# Side-chain substitutions in a minibinder for a glyoxalase

The target was glyoxalase from Sediminitomix flava.

Target sequence: MLDQRESIRPEIPRAVVRSNMTEAEQFQNKTLRPIAKMQHSLLIAVFQDYLEKKKHVVYHLSEKIFNEYLENTFAKDIAFRSHLKGLIIGHFTMEEYSFYISNNSEINKRITNLLKERLRSSREEFVK

Starting binder sequence: DVVEIIEELANVNIGTRKALVEIAKSKLKNTKVSKKDLKKLKELVEKHIKRVKSSGENSPDSKKYLIQLEELARLVEKKEAEQ

Structure prediction before any mutation:
Amino acid sequence: MLDQRESIRPEIPRAVVRSNMTEAEQFQNKTLRPIAKMQHSLLIAVFQDYLEKKKHVVYHLSEKIFNEYLENTFAKDIAFRSHLKGLIIGHFTMEEYSFYISNNSEINKRITNLLKERLRSSREEFVK
Amino acid sequence: DVVEIIEELANVNIGTRKALVEIAKSKLKNTKVSKKDLKKLKELVEKHIKRVKSSGENSPDSKKYLIQLEELARLVEKKEAEQ
């Protein structure tokens, strides 16, 4: 049966699913990328609030140093990382969640990388 | 690059300075840094330590920042000795 959670997700034309991909790659293209796109504005707002509460002003950092800041934040701030992962995982169907817990380490890495990439490409949104 | 991170400290607010110093410490621990870059880092970190001490500011943020800088200075010296 089609799950209502799946019906609200955007299509990602370049995120094709092919039989020669690993199951994790297929999951990333079928599930993770659409959810990450759907959640984009919320992810931006959460990170803006994070910066405000930490009193971090990243606007004047070069792109290279901003990327270093993001890497460190995701690596060191477990509460923040878990919060953002929850925004993705909370949109899983029960079937998707079952796959996730069976492939936990690999899928967590992919989620984290997608979140970092999305924030990295949106650097202009963090003006202060 | 650790040197570039420390060069940015003058251009940012105190909260960001503390975050950047911790990033620099982590990178110094986890990557190889040339003798040339270690010497430059030592000079830059000492310069920032002197600026904080001469400012007279004693806020909790400034005290923590100074501690972080002193920790970084000790790490740079340790890395120099390992070469």

All structures and binding effects described here were computed, and none was measured.

## The first two helices

The starting minibinder served as the initial template, the best design so far, on which each substitution was made and judged. The first design carried E4R in helix 1, where the binder's E4 had lain against target K64 and formed a salt bridge with it. Next to the template, this variant was predicted to bind worse. It could not be placed reliably on the target, probably because an attraction between opposite charges had become a repulsion.

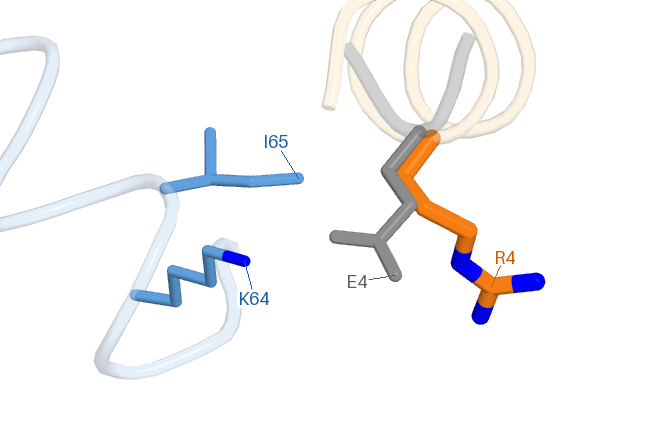
E4R near target K64 and I65, with the old side chain gray, the new one orange and target residues blue. Only one of the repeated predictions is pictured each time, with dashes for its possible hydrogen bonds; the discussion ignores those that don't recur across predictions.

In helix 2, A19F replaced a small side chain that had rested against target H56. Predicted binding went down relative to the template, and the binder's position became uncertain. The phenyl ring may have needed more room than this site offered.

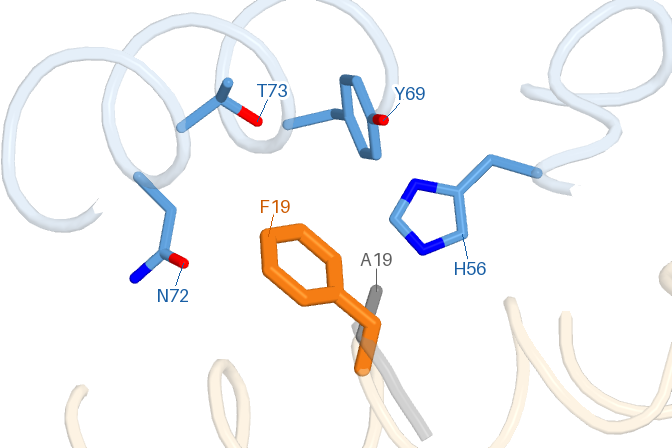
A19F with target H56, Y69, N72 and T73.

The neighboring substitution, L20E, changed a leucine that had only grazed target L61 and I65. It lowered the computed affinity and left no dependable binding arrangement. A carboxylate is costly to remove from water, and these nonpolar neighbors would have offered little in return.

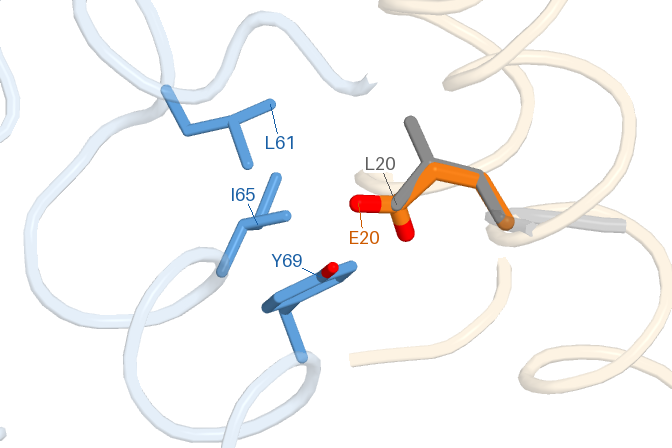
L20E, laid onto the earlier design's pose, with target L61, I65 and Y69.

N11K altered a helix 1 residue that had made no lasting contact with the target. The variant was expected to be far better able to bind, and it became the template. K11 lay against target H60, while binder E8 gained hydrogen bonds to the side chain and backbone of target S62, and binder N13 gained one to the backbone of target V57. The binder's A19 and I23 lost contact with target H56 and Y69, respectively. The longer side chain seemed to have settled the binder more closely against the target's loop.

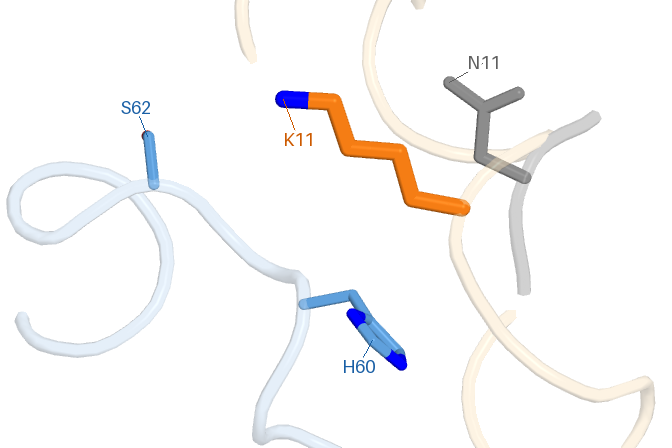
N11K with target H60 and S62.

K11L then exchanged the lysine lying on target H60 for leucine. In the prediction, the target found this binder about as tight a partner as the template, which kept K11. Leucine also rested on H60, suggesting that hydrocarbon contact with the histidine ring mattered more than positive charge.

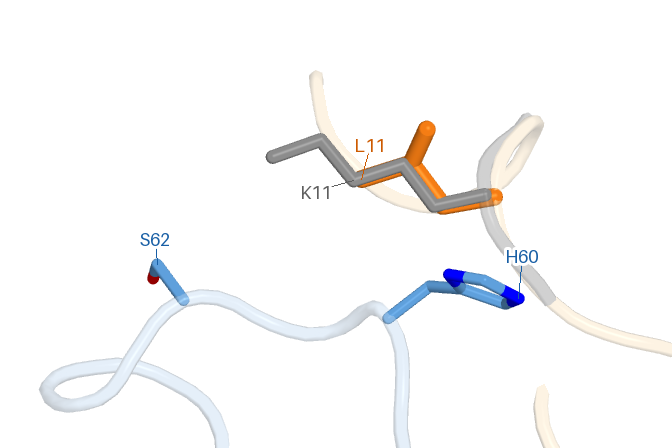
K11L with target H60 and S62.

R17Q removed a charge from helix 2, at a residue with no persistent target contact. Compared with the template, the variant was predicted to bind better, and Q17 was carried forward alongside K11. The glutamine made no lasting contact either, so the contacts did not explain the gain.

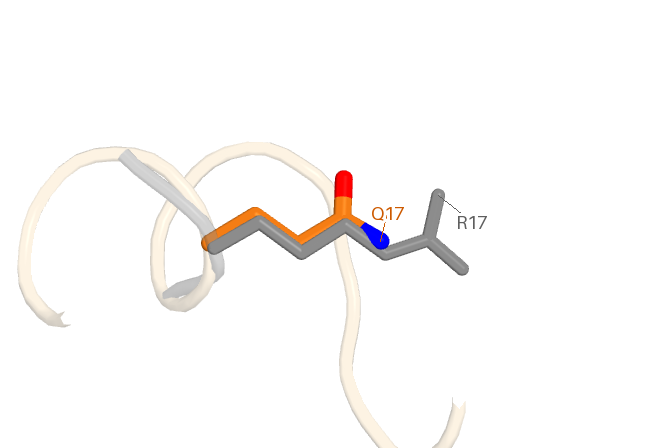
R17Q, with no target residue close enough to draw.

## Helix 2 and the surrounding scaffold

In the updated template, binder I23 lay against target Y69 and N72. With I23T, predicted binding fell sharply. Threonine touched target E68 and hydrogen-bonded to N72, but no longer reached Y69. Binder A19 moved against target H56 and Y69, and binder L20 against target L61, while the E8 hydrogen bonds to target S62 and the K11 contact with target H60 disappeared. The smaller side chain apparently let the binder shift at the expense of helix 1.

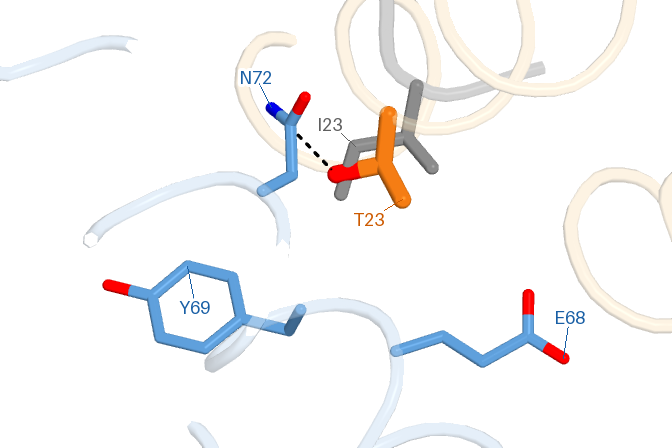
I23T with target E68, Y69 and N72.

E46L changed a helix 3 residue that had not engaged the target. It left the computed affinity about the same and was not adopted. Leucine likewise stayed clear of the target, which probably explained the tolerance.

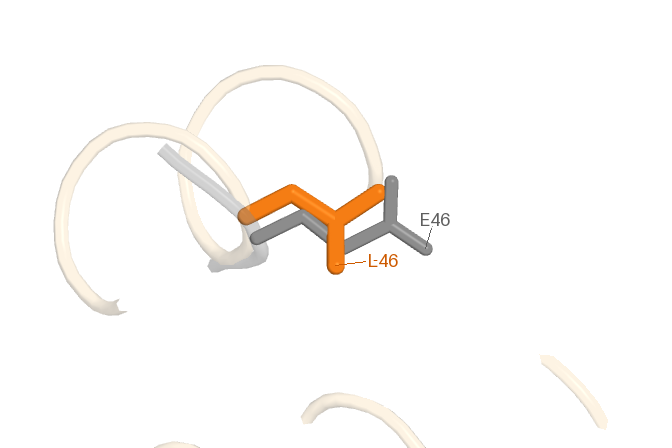
E46L, with no target residue in drawing range.

K27M removed the charge from a helix 2 lysine that had lain against target E68 and formed a salt bridge with it. The variant was modelled as far less able to bind. Methionine only brushed E68, and although binder A19 gained contact with target H56, binder K11 lost target H60. Because methionine is similar to lysine in length, the missing charge was the likely cause.

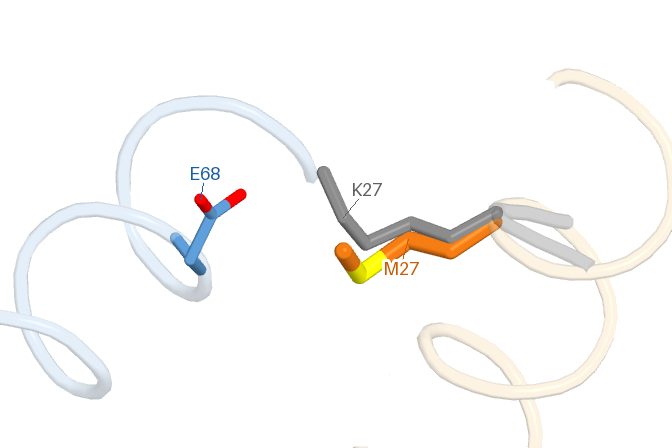
K27M with target E68.

V33T placed a hydroxyl group on a binder loop residue that had no regular target contact. The target was predicted to find this an essentially unchanged partner, and the template kept V33. Threonine, which resembles valine in shape, also remained outside the interface.

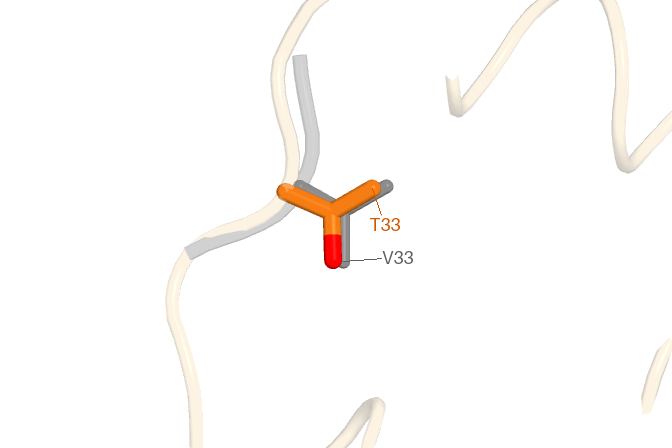
V33T, with no target residue near enough to show.

I23V shortened the isoleucine lying on target Y69 and N72 by one carbon. Next to the template, the variant was predicted to bind far worse. Valine touched target E68 and N72 but missed Y69. Binder S26 gained a hydrogen bond to target N72 and binder A19 met target H56, yet E8 again lost its bonds to target S62, and K11 its contact with target H60. Since nonpolar valine behaved much like threonine, lost reach explained these results better than polarity did.

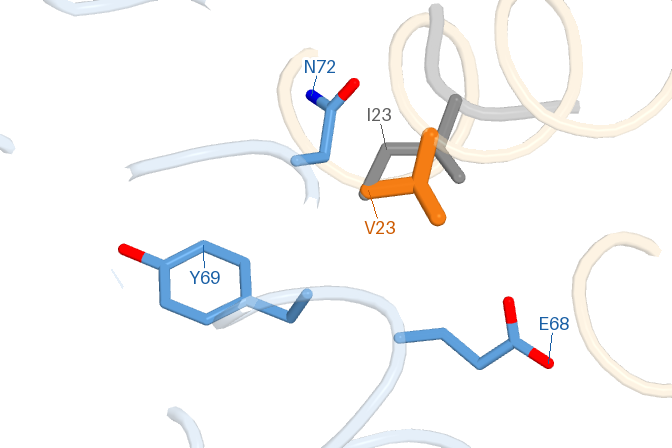
I23V with target E68, Y69 and N72.

## Helix 1 and the adjoining loop

N13M changed the binder loop asparagine that had hydrogen-bonded to the backbone of target K55 and V57 and rested against V57. Computed binding dropped steeply, and no trustworthy pose emerged. Methionine lacks the amide group that had probably secured this stretch of target backbone.

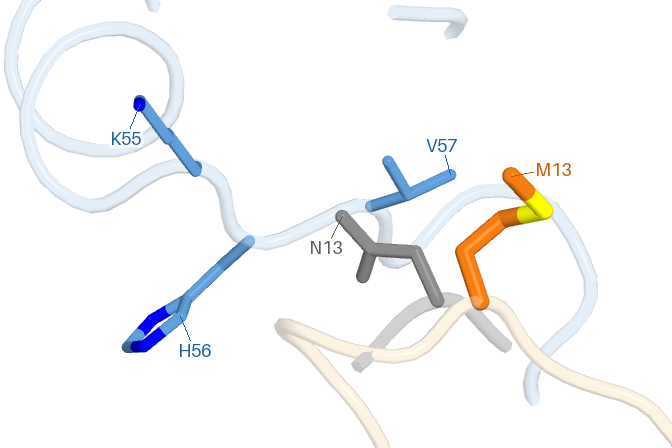
N13M with target K55, H56 and V57.

E8G removed a helix 1 side chain that had hydrogen-bonded to target S62 and its backbone and lain against target I65. It greatly lowered the predicted affinity. Glycine held no contact. Binder E4 stopped packing against target K64, bonded to S62 instead and joined binder I5 against I65, while binder K11 and V12 lost target H60 and L61, respectively. Helix 1 appeared to have slipped without its anchor, and glycine's flexibility may also have weakened the helix.

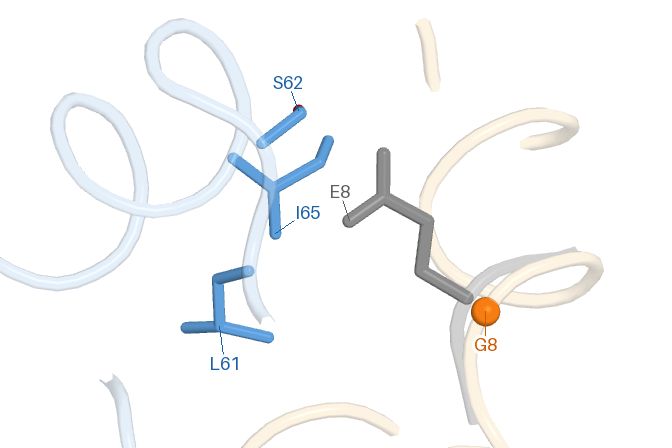
E8G with target L61, S62 and I65.

E4D shortened the acidic side chain that had lain against target K64 and paired with its charge. The variant was expected to be about as able to bind as the template, which kept E4. Aspartate preserved the salt bridge without the packing, and binder N13 lost its bond to the backbone of target V57. Taken with E4R, this suggested that charge mattered more than length at position 4.

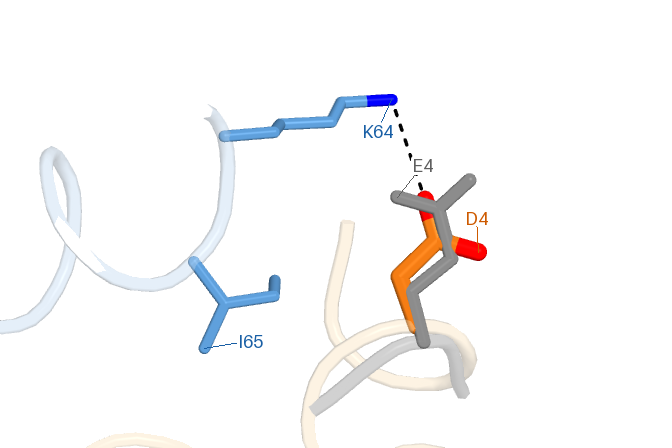
E4D with target K64 and I65.

N13F put an aromatic ring in place of the asparagine bonded to the backbone of target K55 and V57. The target was predicted to find this binder a much looser partner, and the pose was again unresolved. As with methionine, added nonpolar bulk apparently could not replace a compact hydrogen-bonding group.

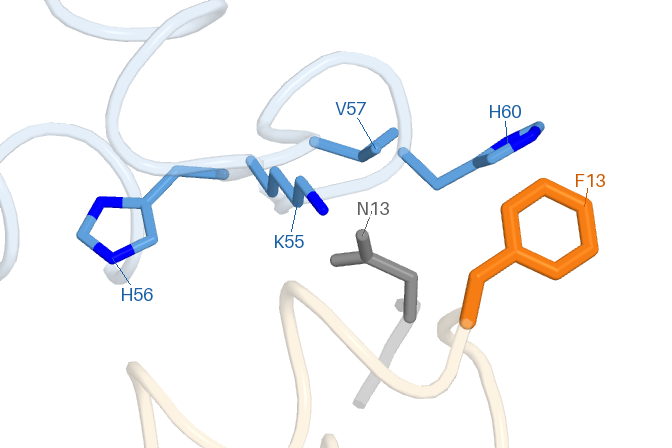
N13F with target K55, H56, V57 and H60.

## Helices 2 and 4

G15A added a methyl group near the start of helix 2, where the glycine backbone had hydrogen-bonded to target H56. Relative to the template, the variant was predicted to bind better, and A15 was carried forward. Alanine lay against target K55, although the bond to H56 was gone, as was the bond from binder N13 to target V57. The new packing, perhaps with alanine's stronger preference for a helix, seemed to outweigh those losses.

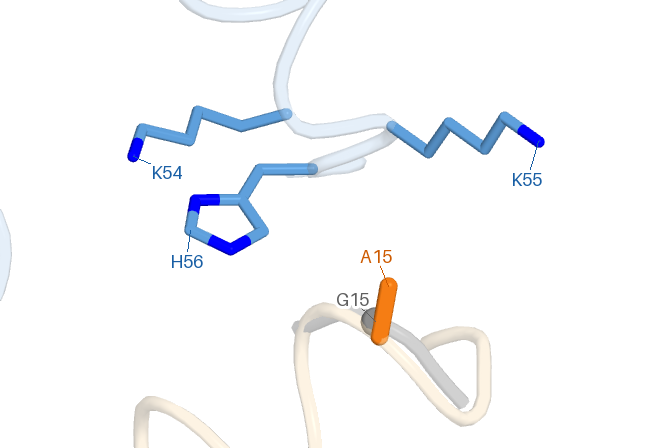
G15A with target K54, K55 and H56.

I23T was then made on the template containing A15, where isoleucine still lay against target Y69 and N72. Predicted binding went down, though less steeply than before. Threonine again touched target E68 and bonded to N72, while binder I5, A19 and L20 gained contacts with target E68, Y69 and L61, respectively. This time the helix 1 contacts survived, which may have softened the cost of the shorter side chain.

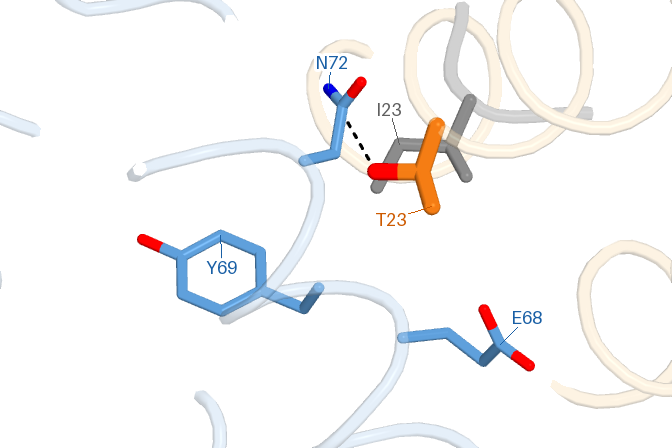
I23T with target E68, Y69 and N72.

R74V changed a helix 4 residue with no sustained target contact. It kept the computed affinity about level and was not retained. Valine also made no lasting contact, consistent with a position outside the interface.

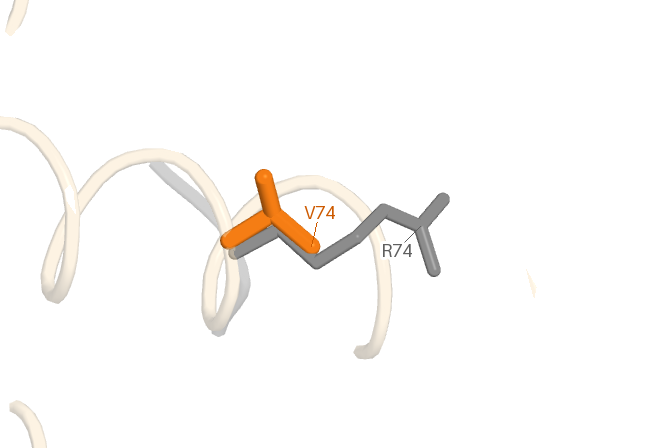
R74V, with no target residue close enough to draw.

## The resulting binder

The best design overall carried N11K+R17Q+G15A. It was predicted to bind far better than the starting design, and its interface was modelled with confidence.

Final binder sequence: DVVEIIEELAKVNIATQKALVEIAKSKLKNTKVSKKDLKKLKELVEKHIKRVKSSGENSPDSKKYLIQLEELARLVEKKEAEQ

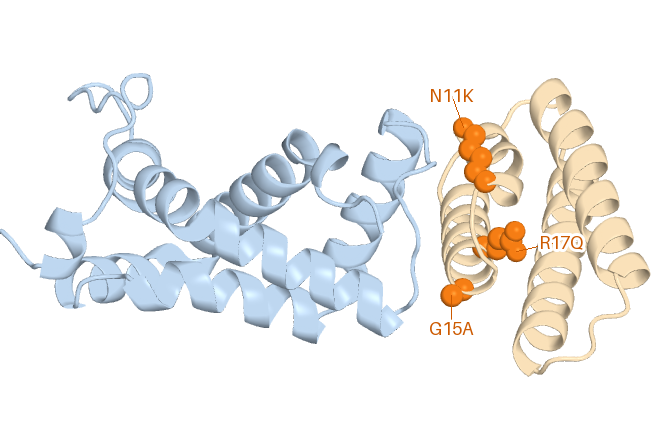
The whole final complex, with the target pale blue, the binder pale orange and the side chains that differ from the start as orange spheres.

## What the target wanted from a binder

Along the target's loop, the predictions favored hydrogen bonds supported by close packing. Binder E8 bonded to target S62, while binder N13 and T16 bonded to the backbone of target K55 and V57, respectively. Lysine or leucine at binder position 11 covered target H60, and alanine at 15 met target K55. Binder V12 rested on target L61, although neither it nor T16 was varied. Glutamine was preferred to arginine at 17 for reasons the contacts did not reveal.

Along the target's helix, the predictions favored complementary charges and sufficient nonpolar reach: an acidic residue at binder position 4 for target K64, lysine at 27 for target E68, and isoleucine at 23 for target Y69 and N72.

They disfavored reversing the charge at binder position 4, removing it at 27, or shortening the side chains at 8 and 23. Large nonpolar residues at 13, phenylalanine at 19 and glutamate at 20 also fared poorly, whereas the substitutions at 33, 46 and 74 made little predicted difference.